# Tuning an antibody Fv against a phage tail assembly chaperone

The target is a phage tail assembly chaperone from *Pokkaliibacter*, or possibly one domain of it.

Target sequence: MTYIHNGQRHSDYSEQYMAEQGIDAETRAAILAQRDYELATLAEQLRTRRNQLLQQADNLINNAIDNGSDPQALRNYRQALRDVPEQEGFPEGVSWPVLPALT

The binder is an antibody Fv, numbered sequentially along each of its chains, VH and VL.

Starting design: VH: EVQLVESGGGLVQPGRSLRLSCAASGFDISKQDMHWARQVPGKGLEWVSGIYEYSSNAEYADSVKGRFAMSRDNAKNSLYLEMNSLRTEDTALYYCAKDPDYFSVSSSEKTNVWGQGTTVTVSS VL: DIQMTQSPSSLSASVGDRVTITCRASQSIKHKLSWYQQKPGKAPKLLINSASKLQSGVPPWFSGSGSGTDFTLTISSLQPEDFATYYCQQYYSDVRTFGQGTKVEIK

Computed backbone of the complex, before any changes:
Amino acid sequence: MTYIHNGQRHSDYSEQYMAEQGIDAETRAAILAQRDYELATLAEQLRTRRNQLLQQADNLINNAIDNGSDPQALRNYRQALRDVPEQEGFPEGVSWPVLPALT
Amino acid sequence: EVQLVESGGGLVQPGRSLRLSCAASGFDISKQDMHWARQVPGKGLEWVSGIYEYSSNAEYADSVKGRFAMSRDNAKNSLYLEMNSLRTEDTALYYCAKDPDYFSVSSSEKTNVWGQGTTVTVSS
Amino acid sequence: DIQMTQSPSSLSASVGDRVTITCRASQSIKHKLSWYQQKPGKAPKLLINSASKLQSGVPPWFSGSGSGTDFTLTISSLQPEDFATYYCQQYYSDVRTFGQGTKVEIK
């Protein structure tokens, strides 16, 4: 996530940093509002993808149970999907859990 | 603001059934991980059941599995706990609770919320 | 189910004291542990999740530590508003469990 001020790209959104760059209070508020909008939009897209993957995981777990297979690897995958928004740096830099190999 | 209000508690005899409701306001219940917990007066907290966002299955504590059924009605923005084959040890104050919404950028939506509870007494 | 054992069950302390509460899991729960505070007649309040991550609005004299099976809640300088019962809860399993609770009383 970045913003541009006076032709220069920045990635530090702290009040102290923006003040040190000579960015006035009204412009800092606008930069933060745009960041919040972009972060919320990204988080919404990630939620949609995570929920699609959760539904797939639920179906695979039910199939494993019906077939007498051990669902534990799939349950671990499902839990990692639930934990996506708790990852460091969320909503940026998401590391997606990998679907375990099916047998 | 985010609020949960439980209802439906009361006095019932062992072996009977009771349905608890939890009305949610200030958020969309379909997008949240939701839980029931209970507390016997003067005792500790016990987790009862939980349902996850877009989950097809609820999870239950062993003490209630097979007797209790948790569900949500997204149209009414409400959570339910159907309690069957009630026992005296099910006597408790029952809470519903919302996990923090970590997808939200709003700090107020990232909070855990509990209702005030509704009392269930199972006695002859 | 994963069993959570808290220690002590109760303690008496004075304002300004350092208070330490422990929670032990019957198996590794990694860092999937929450701490709750409950005052008489009130619903529980989440203080800490992920073993050590303070929730918004929680005073800075609360801290959590640990991973695996052994966890600690520390109140570095007990305040009058901190007299309450404290619970740990694991959320590593889909079936969650609370500890038995620790009551912190005025000495």

The site is mostly helical. It combines nonpolar target residues (L39, L46, P85 and the loop residue F90) with arginines (R47, R50, R78, R82) and acids (D58, D83, E86). Binder residues carry a VH or VL label, and target residues carry none. All structures and binding outcomes here are computed rather than measured.

## 1. VH S104P

VH S104, in CDR-H3, only grazes R47. Swapping in proline is predicted to leave a much weaker binder.

The proline makes no lasting contact. Some new contacts form elsewhere, but VH K31 loses its backbone hydrogen bond to R47, VH E53 its bond to N51, and VH Y102 its packing on P85. Proline restricts the backbone, so it probably reshapes the loop.

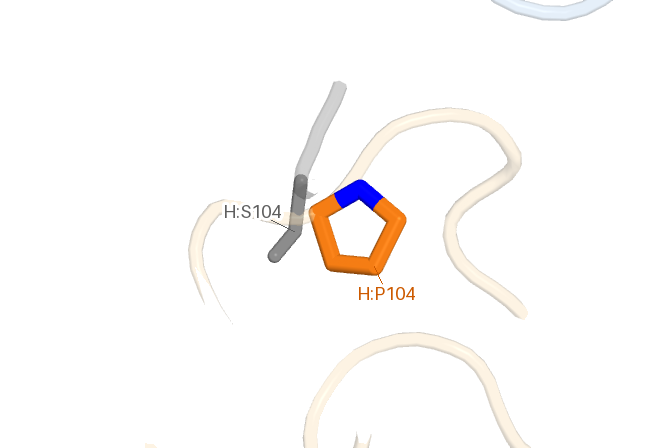
VH S104P, with no target residue near enough to draw; close-ups show old side chains in gray, new ones in orange and target residues in blue. Here and below, any dashes link polar atoms that lie close in one sampled model; the text follows the consensus of the predictions, so the two can differ.

## 2. VH F103M

VH F103, in CDR-H3, rests against L46, R47, R50, P85 and F90. In the model, methionine here makes for a better binder.

It touches the same residues, although VH Y102 slips off E86. A flexible nonpolar chain may fit among these hydrophobic groups and arginine stems more comfortably than a rigid ring. This variant becomes the running best.

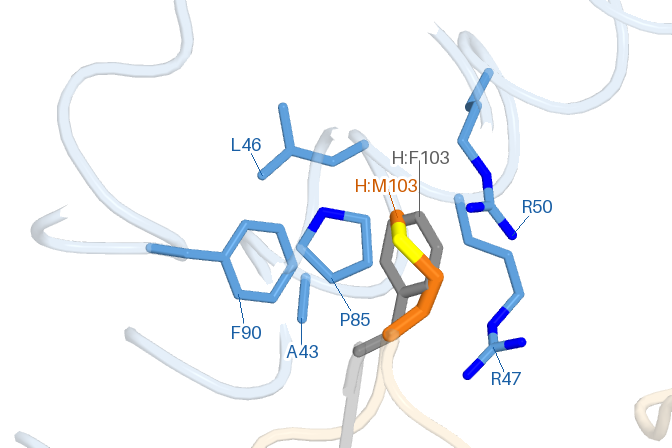
VH F103M beside target L46, R47, R50, P85 and F90.

## 3. VH M103D

VH M103 occupies that same patch. Given aspartate instead, the binder is expected to bind far worse.

The model cannot place this variant reliably. Despite the nearby arginines, a short, charged side chain is probably costly to bury against L46, P85 and F90. Methionine stays.

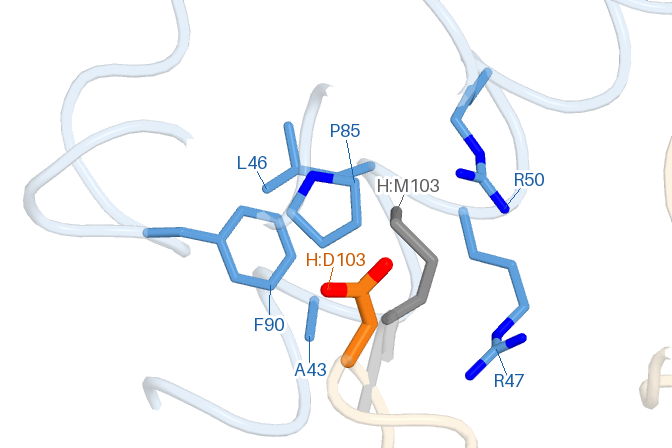
VH M103D laid onto the earlier design's pose, near target L46, R47, R50, P85 and F90.

## 4. VH E53T/V105F

VH E53, in CDR-H2, lies against R47, forms a salt bridge with it and hydrogen-bonds to N51. VH V105, in CDR-H3, touches L39 and A40. The predicted outcome of the pair is a large loss in binding.

Threonine merely brushes N51, while phenylalanine keeps L39 but not A40. The missing charge or the bulky ring could be responsible, and the variant does not separate them. Neither is kept.

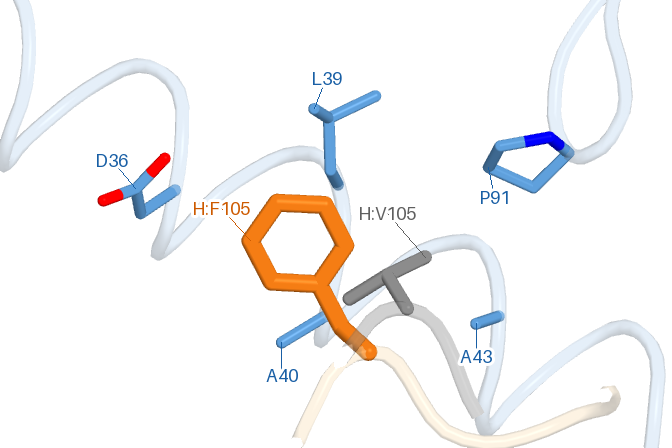
VH V105F near target L39, A40 and P91.

## 5. VH E53K/VL D94M

Both original acids pair with arginines: VH E53 with R47, and VL D94, in CDR-L3, with R78 and R82. The model classes the double swap as strongly affinity-reducing.

No dependable pose emerges. Removing both acids and putting a positive charge near R47 plausibly spoils the electrostatic match, though neither swap can be blamed alone. Both are dropped.

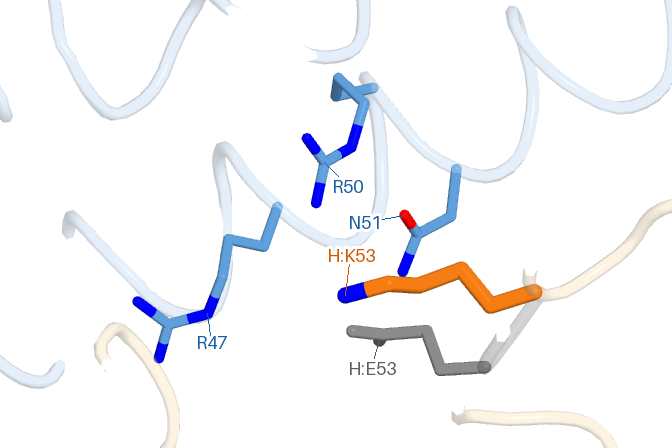
VH E53K near target R47, R50 and N51.

## 6. VH K31L/E53I

VH K31, in CDR-H1, lightly touches E44 and R47, while VH E53 bonds to R47 and N51. Swapping in leucine and isoleucine leaves a weaker binder in the prediction.

Leucine skims R47, isoleucine settles against L54, and VH Y54 loses a hydrogen bond to R82. The new nonpolar contact apparently fails to offset the pair's costs, so the running best stands.

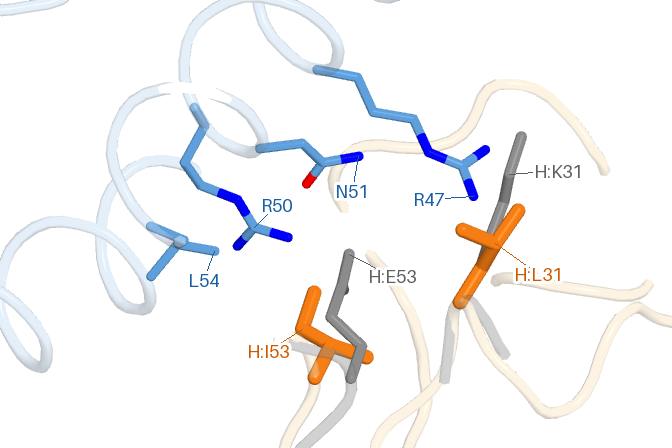
VH K31L/E53I near target R47, R50, N51 and L54, with the old binder laid onto the new pose.

## 7. VH D101E

VH D101, in CDR-H3, forms a salt bridge with R47. Against this target, glutamate makes for a far worse predicted binder.

The variant has no convincing pose. Since the charge is unchanged, the extra methylene is the likely problem, perhaps because space is tight. Aspartate is retained.

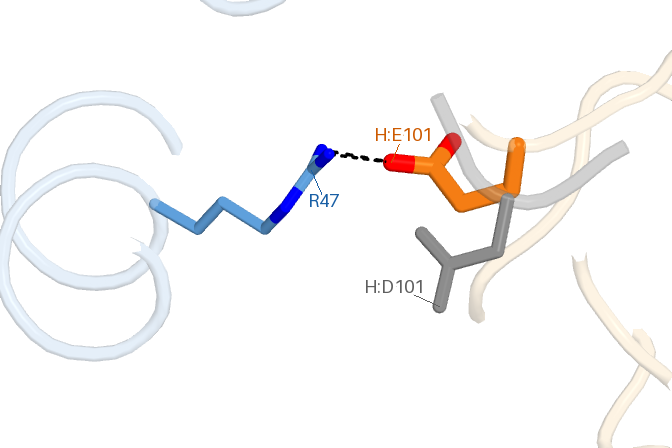
VH D101E beside target R47.

## 8. VH S55R

VH S55, in CDR-H2, has no steady contact with the target. If given arginine, the binder is predicted to bind better.

The longer side chain reaches D58 and forms a salt bridge, which seems to outweigh its closeness to the positive R78 and R82. VL K30 also gains a hydrogen bond to N76 and VL Y92 a backbone bond to Q79, while VL K32 loses a salt bridge with E86. The swap joins VH M103 in the running best.

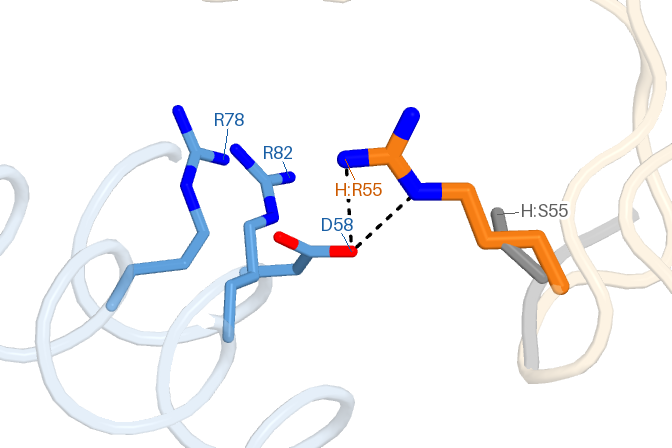
VH S55R near target D58, R78 and R82.

## 9. VH E53S/Y54E

VH E53 engages R47 and N51. Its neighbor VH Y54 lies along N51, L54 and Q55, bonding to Q55 through the backbone and also to R82. The computed outcome for binding is essentially no change.

Serine leaves the interface, while the new glutamate keeps N51, L54 and the Q55 bond and pairs with R78 and R82. VH D33 gains a salt bridge to R82 as VL D94 loses one. Gains and losses may cancel, and the variant is not adopted.

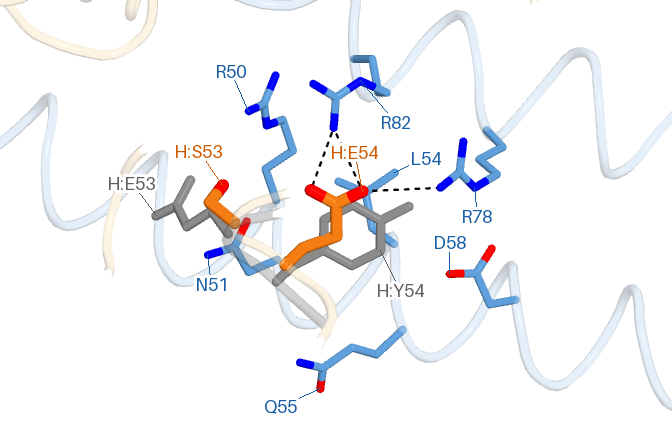
VH E53S/Y54E near target N51, L54, Q55, R78 and R82.

## 10. VH D101L

This swap replaces the aspartate paired with R47 by a larger, nonpolar residue. It is predicted to be strongly affinity-reducing.

Leucine leans on R47 but cannot pair with its charge. VH M103 picks up L39 and P91, yet VH Y54 loses its Q55 bond and VH R55 its bridge to D58. As with glutamate, added bulk may disturb the fit. The swap is discarded.

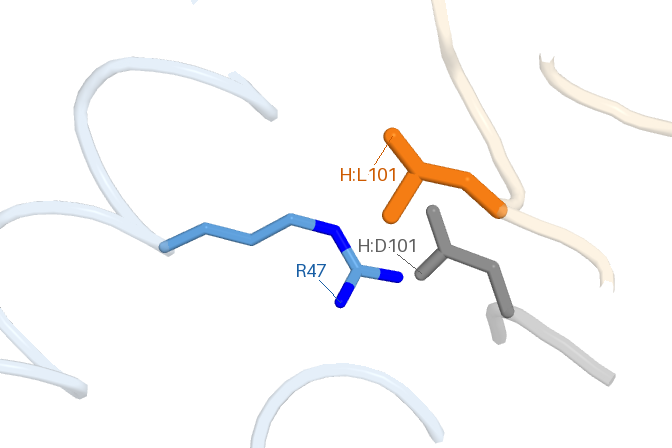
VH D101L beside target R47.

## 11. VL V95I

VL V95, in CDR-L3, makes no persistent contact with the target. Swapping in isoleucine is expected to leave an equally good binder.

Isoleucine also stays clear of the target, so its extra carbon presumably has nothing to gain. Valine remains.

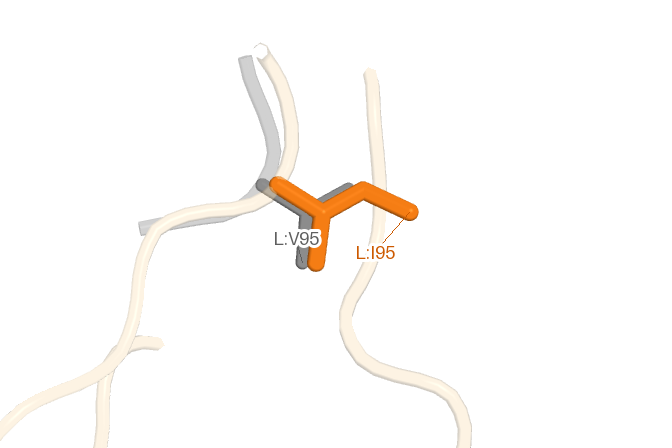
VL V95I, with no target residue near enough to draw.

## 12. VL H31K

VL H31, in CDR-L1, has no steady partner on the target. Lysine makes for a practically unchanged binder in the model.

Although D83 and E86 are nearby, it forms no lasting pair with either, and VH K31 regains its backbone bond to R47. Mere proximity to opposite charges seems insufficient. The running best stays.

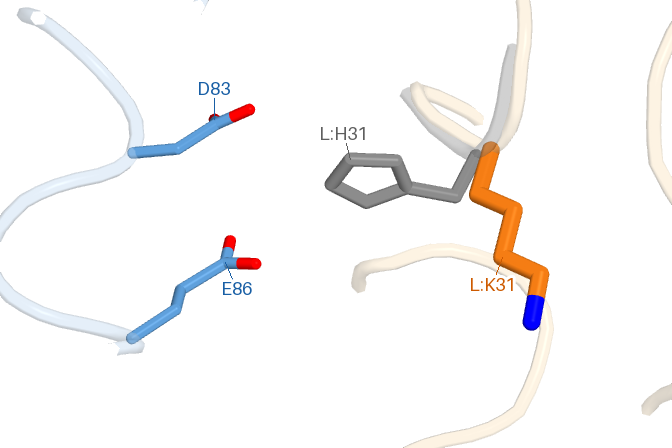
VL H31K near target D83 and E86.

## 13. VH D101S

Here a small polar residue replaces the aspartate that bridges to R47. With serine, the binder is predicted to bind worse.

Serine makes no steady contact, and the surroundings of R82 rearrange: VH Y54 and VL D94 let go, VL Y91 bonds to it through the backbone, and the like-charged VL K32 approaches. The penalty is milder than with glutamate or leucine, perhaps because serine adds no bulk. It is not kept.

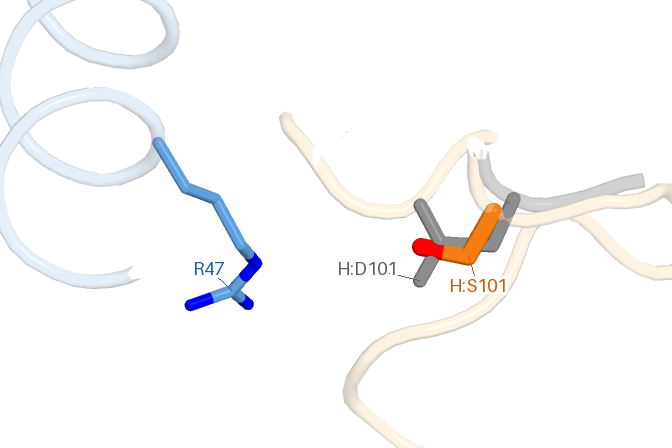
VH D101S beside target R47.

## 14. VH Y54P

VH Y54 covers N51, L54 and Q55 and hydrogen-bonds to Q55 and R82. With proline, the modelled outcome for binding is little or no change.

Proline keeps the packing on N51 and L54 but neither bond. The VH R55 bridge to D58 disappears, while VH D33 pairs with R82 and VH E53 with R50, possibly compensating. The aromatic ring appears dispensable, but with nothing gained, tyrosine stays.

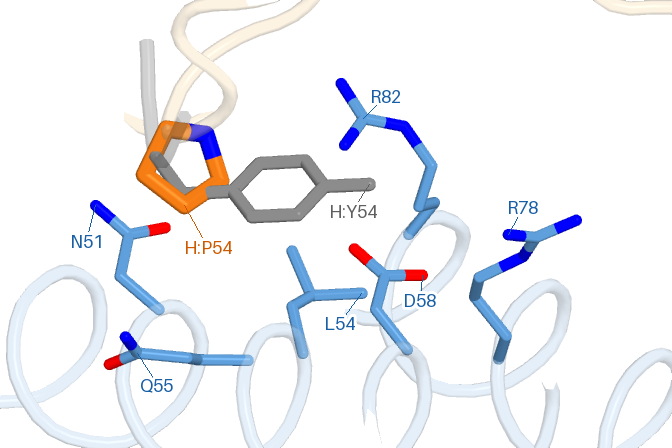
VH Y54P near target N51, L54, Q55, D58 and R82.

## 15. VH Y102W/N112D

Both positions are in CDR-H3, where VH Y102 rests on P85 and VH N112 has no steady target contact. The prediction for the pair is affinity-enhancing.

Tryptophan still rests on P85 and aspartate stays off the target, so the contacts do not explain the gain. A broader ring may cover the proline better, or the acid may influence the loop, but neither swap is tested alone. Both enter the running best.

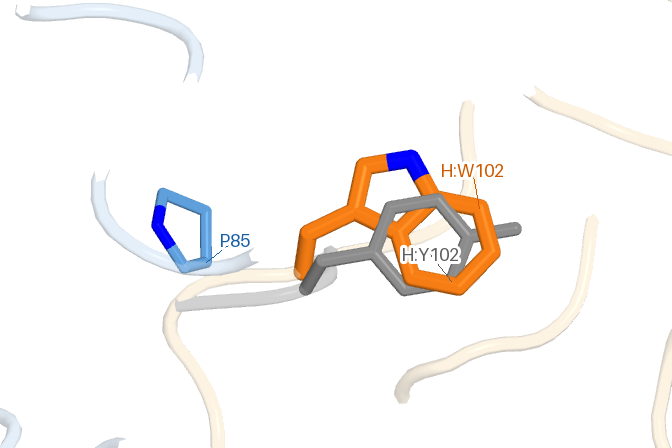
VH Y102W beside target P85.

## 16. VH E53G

VH E53 still holds R47 and N51. Swapping in glycine leaves a binder of about equal predicted strength.

Those contacts vanish, as does the packing of VH Y52 on R82. The glutamate thus seems unnecessary in this design. The earlier losses involving this position may reflect the accompanying swaps, the particular replacements or the absence of VH R55. Glycine is not carried forward.

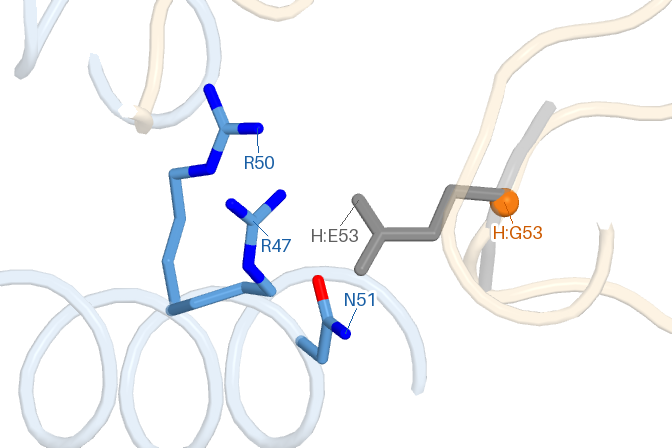
VH E53G near target R47, R50 and N51.

## 17. VH D101A

VH D101 remains paired with R47. Given alanine, the binder is expected to bind no differently.

Alanine makes no steady contact. VH K31 moves from E44 onto R47, and VH M103 gains V84. The salt bridge is apparently not essential here, and size may matter more than charge. The contacts do not explain why alanine fares better than serine, which was tested before VH Y102W/N112D. Aspartate stays.

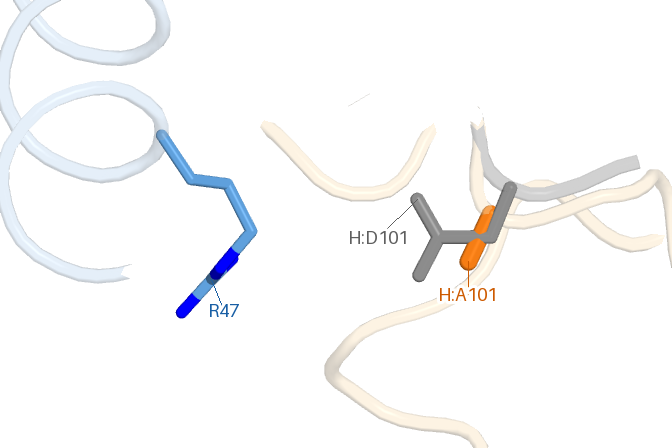
VH D101A beside target R47.

## What the target wants

The best design overall is variant 15, which carries VH S55R/Y102W/F103M/N112D. It has a confidently modelled interface and is predicted to bind far better than the starting design.

Final design: VH: EVQLVESGGGLVQPGRSLRLSCAASGFDISKQDMHWARQVPGKGLEWVSGIYEYRSNAEYADSVKGRFAMSRDNAKNSLYLEMNSLRTEDTALYYCAKDPDWMSVSSSEKTDVWGQGTTVTVSS VL: DIQMTQSPSSLSASVGDRVTITCRASQSIKHKLSWYQQKPGKAPKLLINSASKLQSGVPPWFSGSGSGTDFTLTISSLQPEDFATYYCQQYYSDVRTFGQGTKVEIK

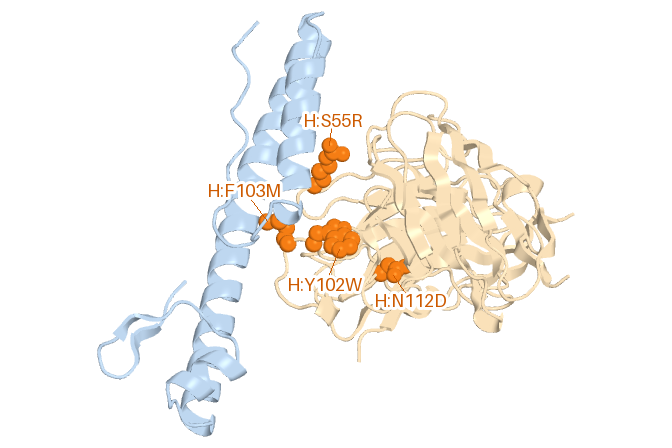
The final complex, with the target pale blue, the binder pale orange and the side chains that differ from the start as orange spheres.

The predictions favor a nonpolar CDR-H3 anchor. VH position 103 suits a flexible hydrophobic side chain against L46, R47, R50, P85 and F90, with methionine preferred to phenylalanine. It is flanked by VH V105 on L39, A40 and P91, and by an aromatic at VH position 102 on P85, where tryptophan is supported only together with VH N112D.

Around this anchor, the predictions favor charges that reach a partner, most clearly VH R55 with D58. The light chain pairs VL K32 with D83, VL K53 with E86 and VL D94 with R82, though none is tested alone. VH position 101 is best kept short, as aspartate or, in the final design, alanine. VH positions 53 and 54 prove more tolerant in the later designs than their contacts suggest.

The predictions argue against aspartate at VH position 103, proline at VH position 104, and glutamate, leucine or, less strongly, serine at VH position 101. They also disfavor removing the acids at VH position 53 and VL position 94 together in favor of lysine and methionine.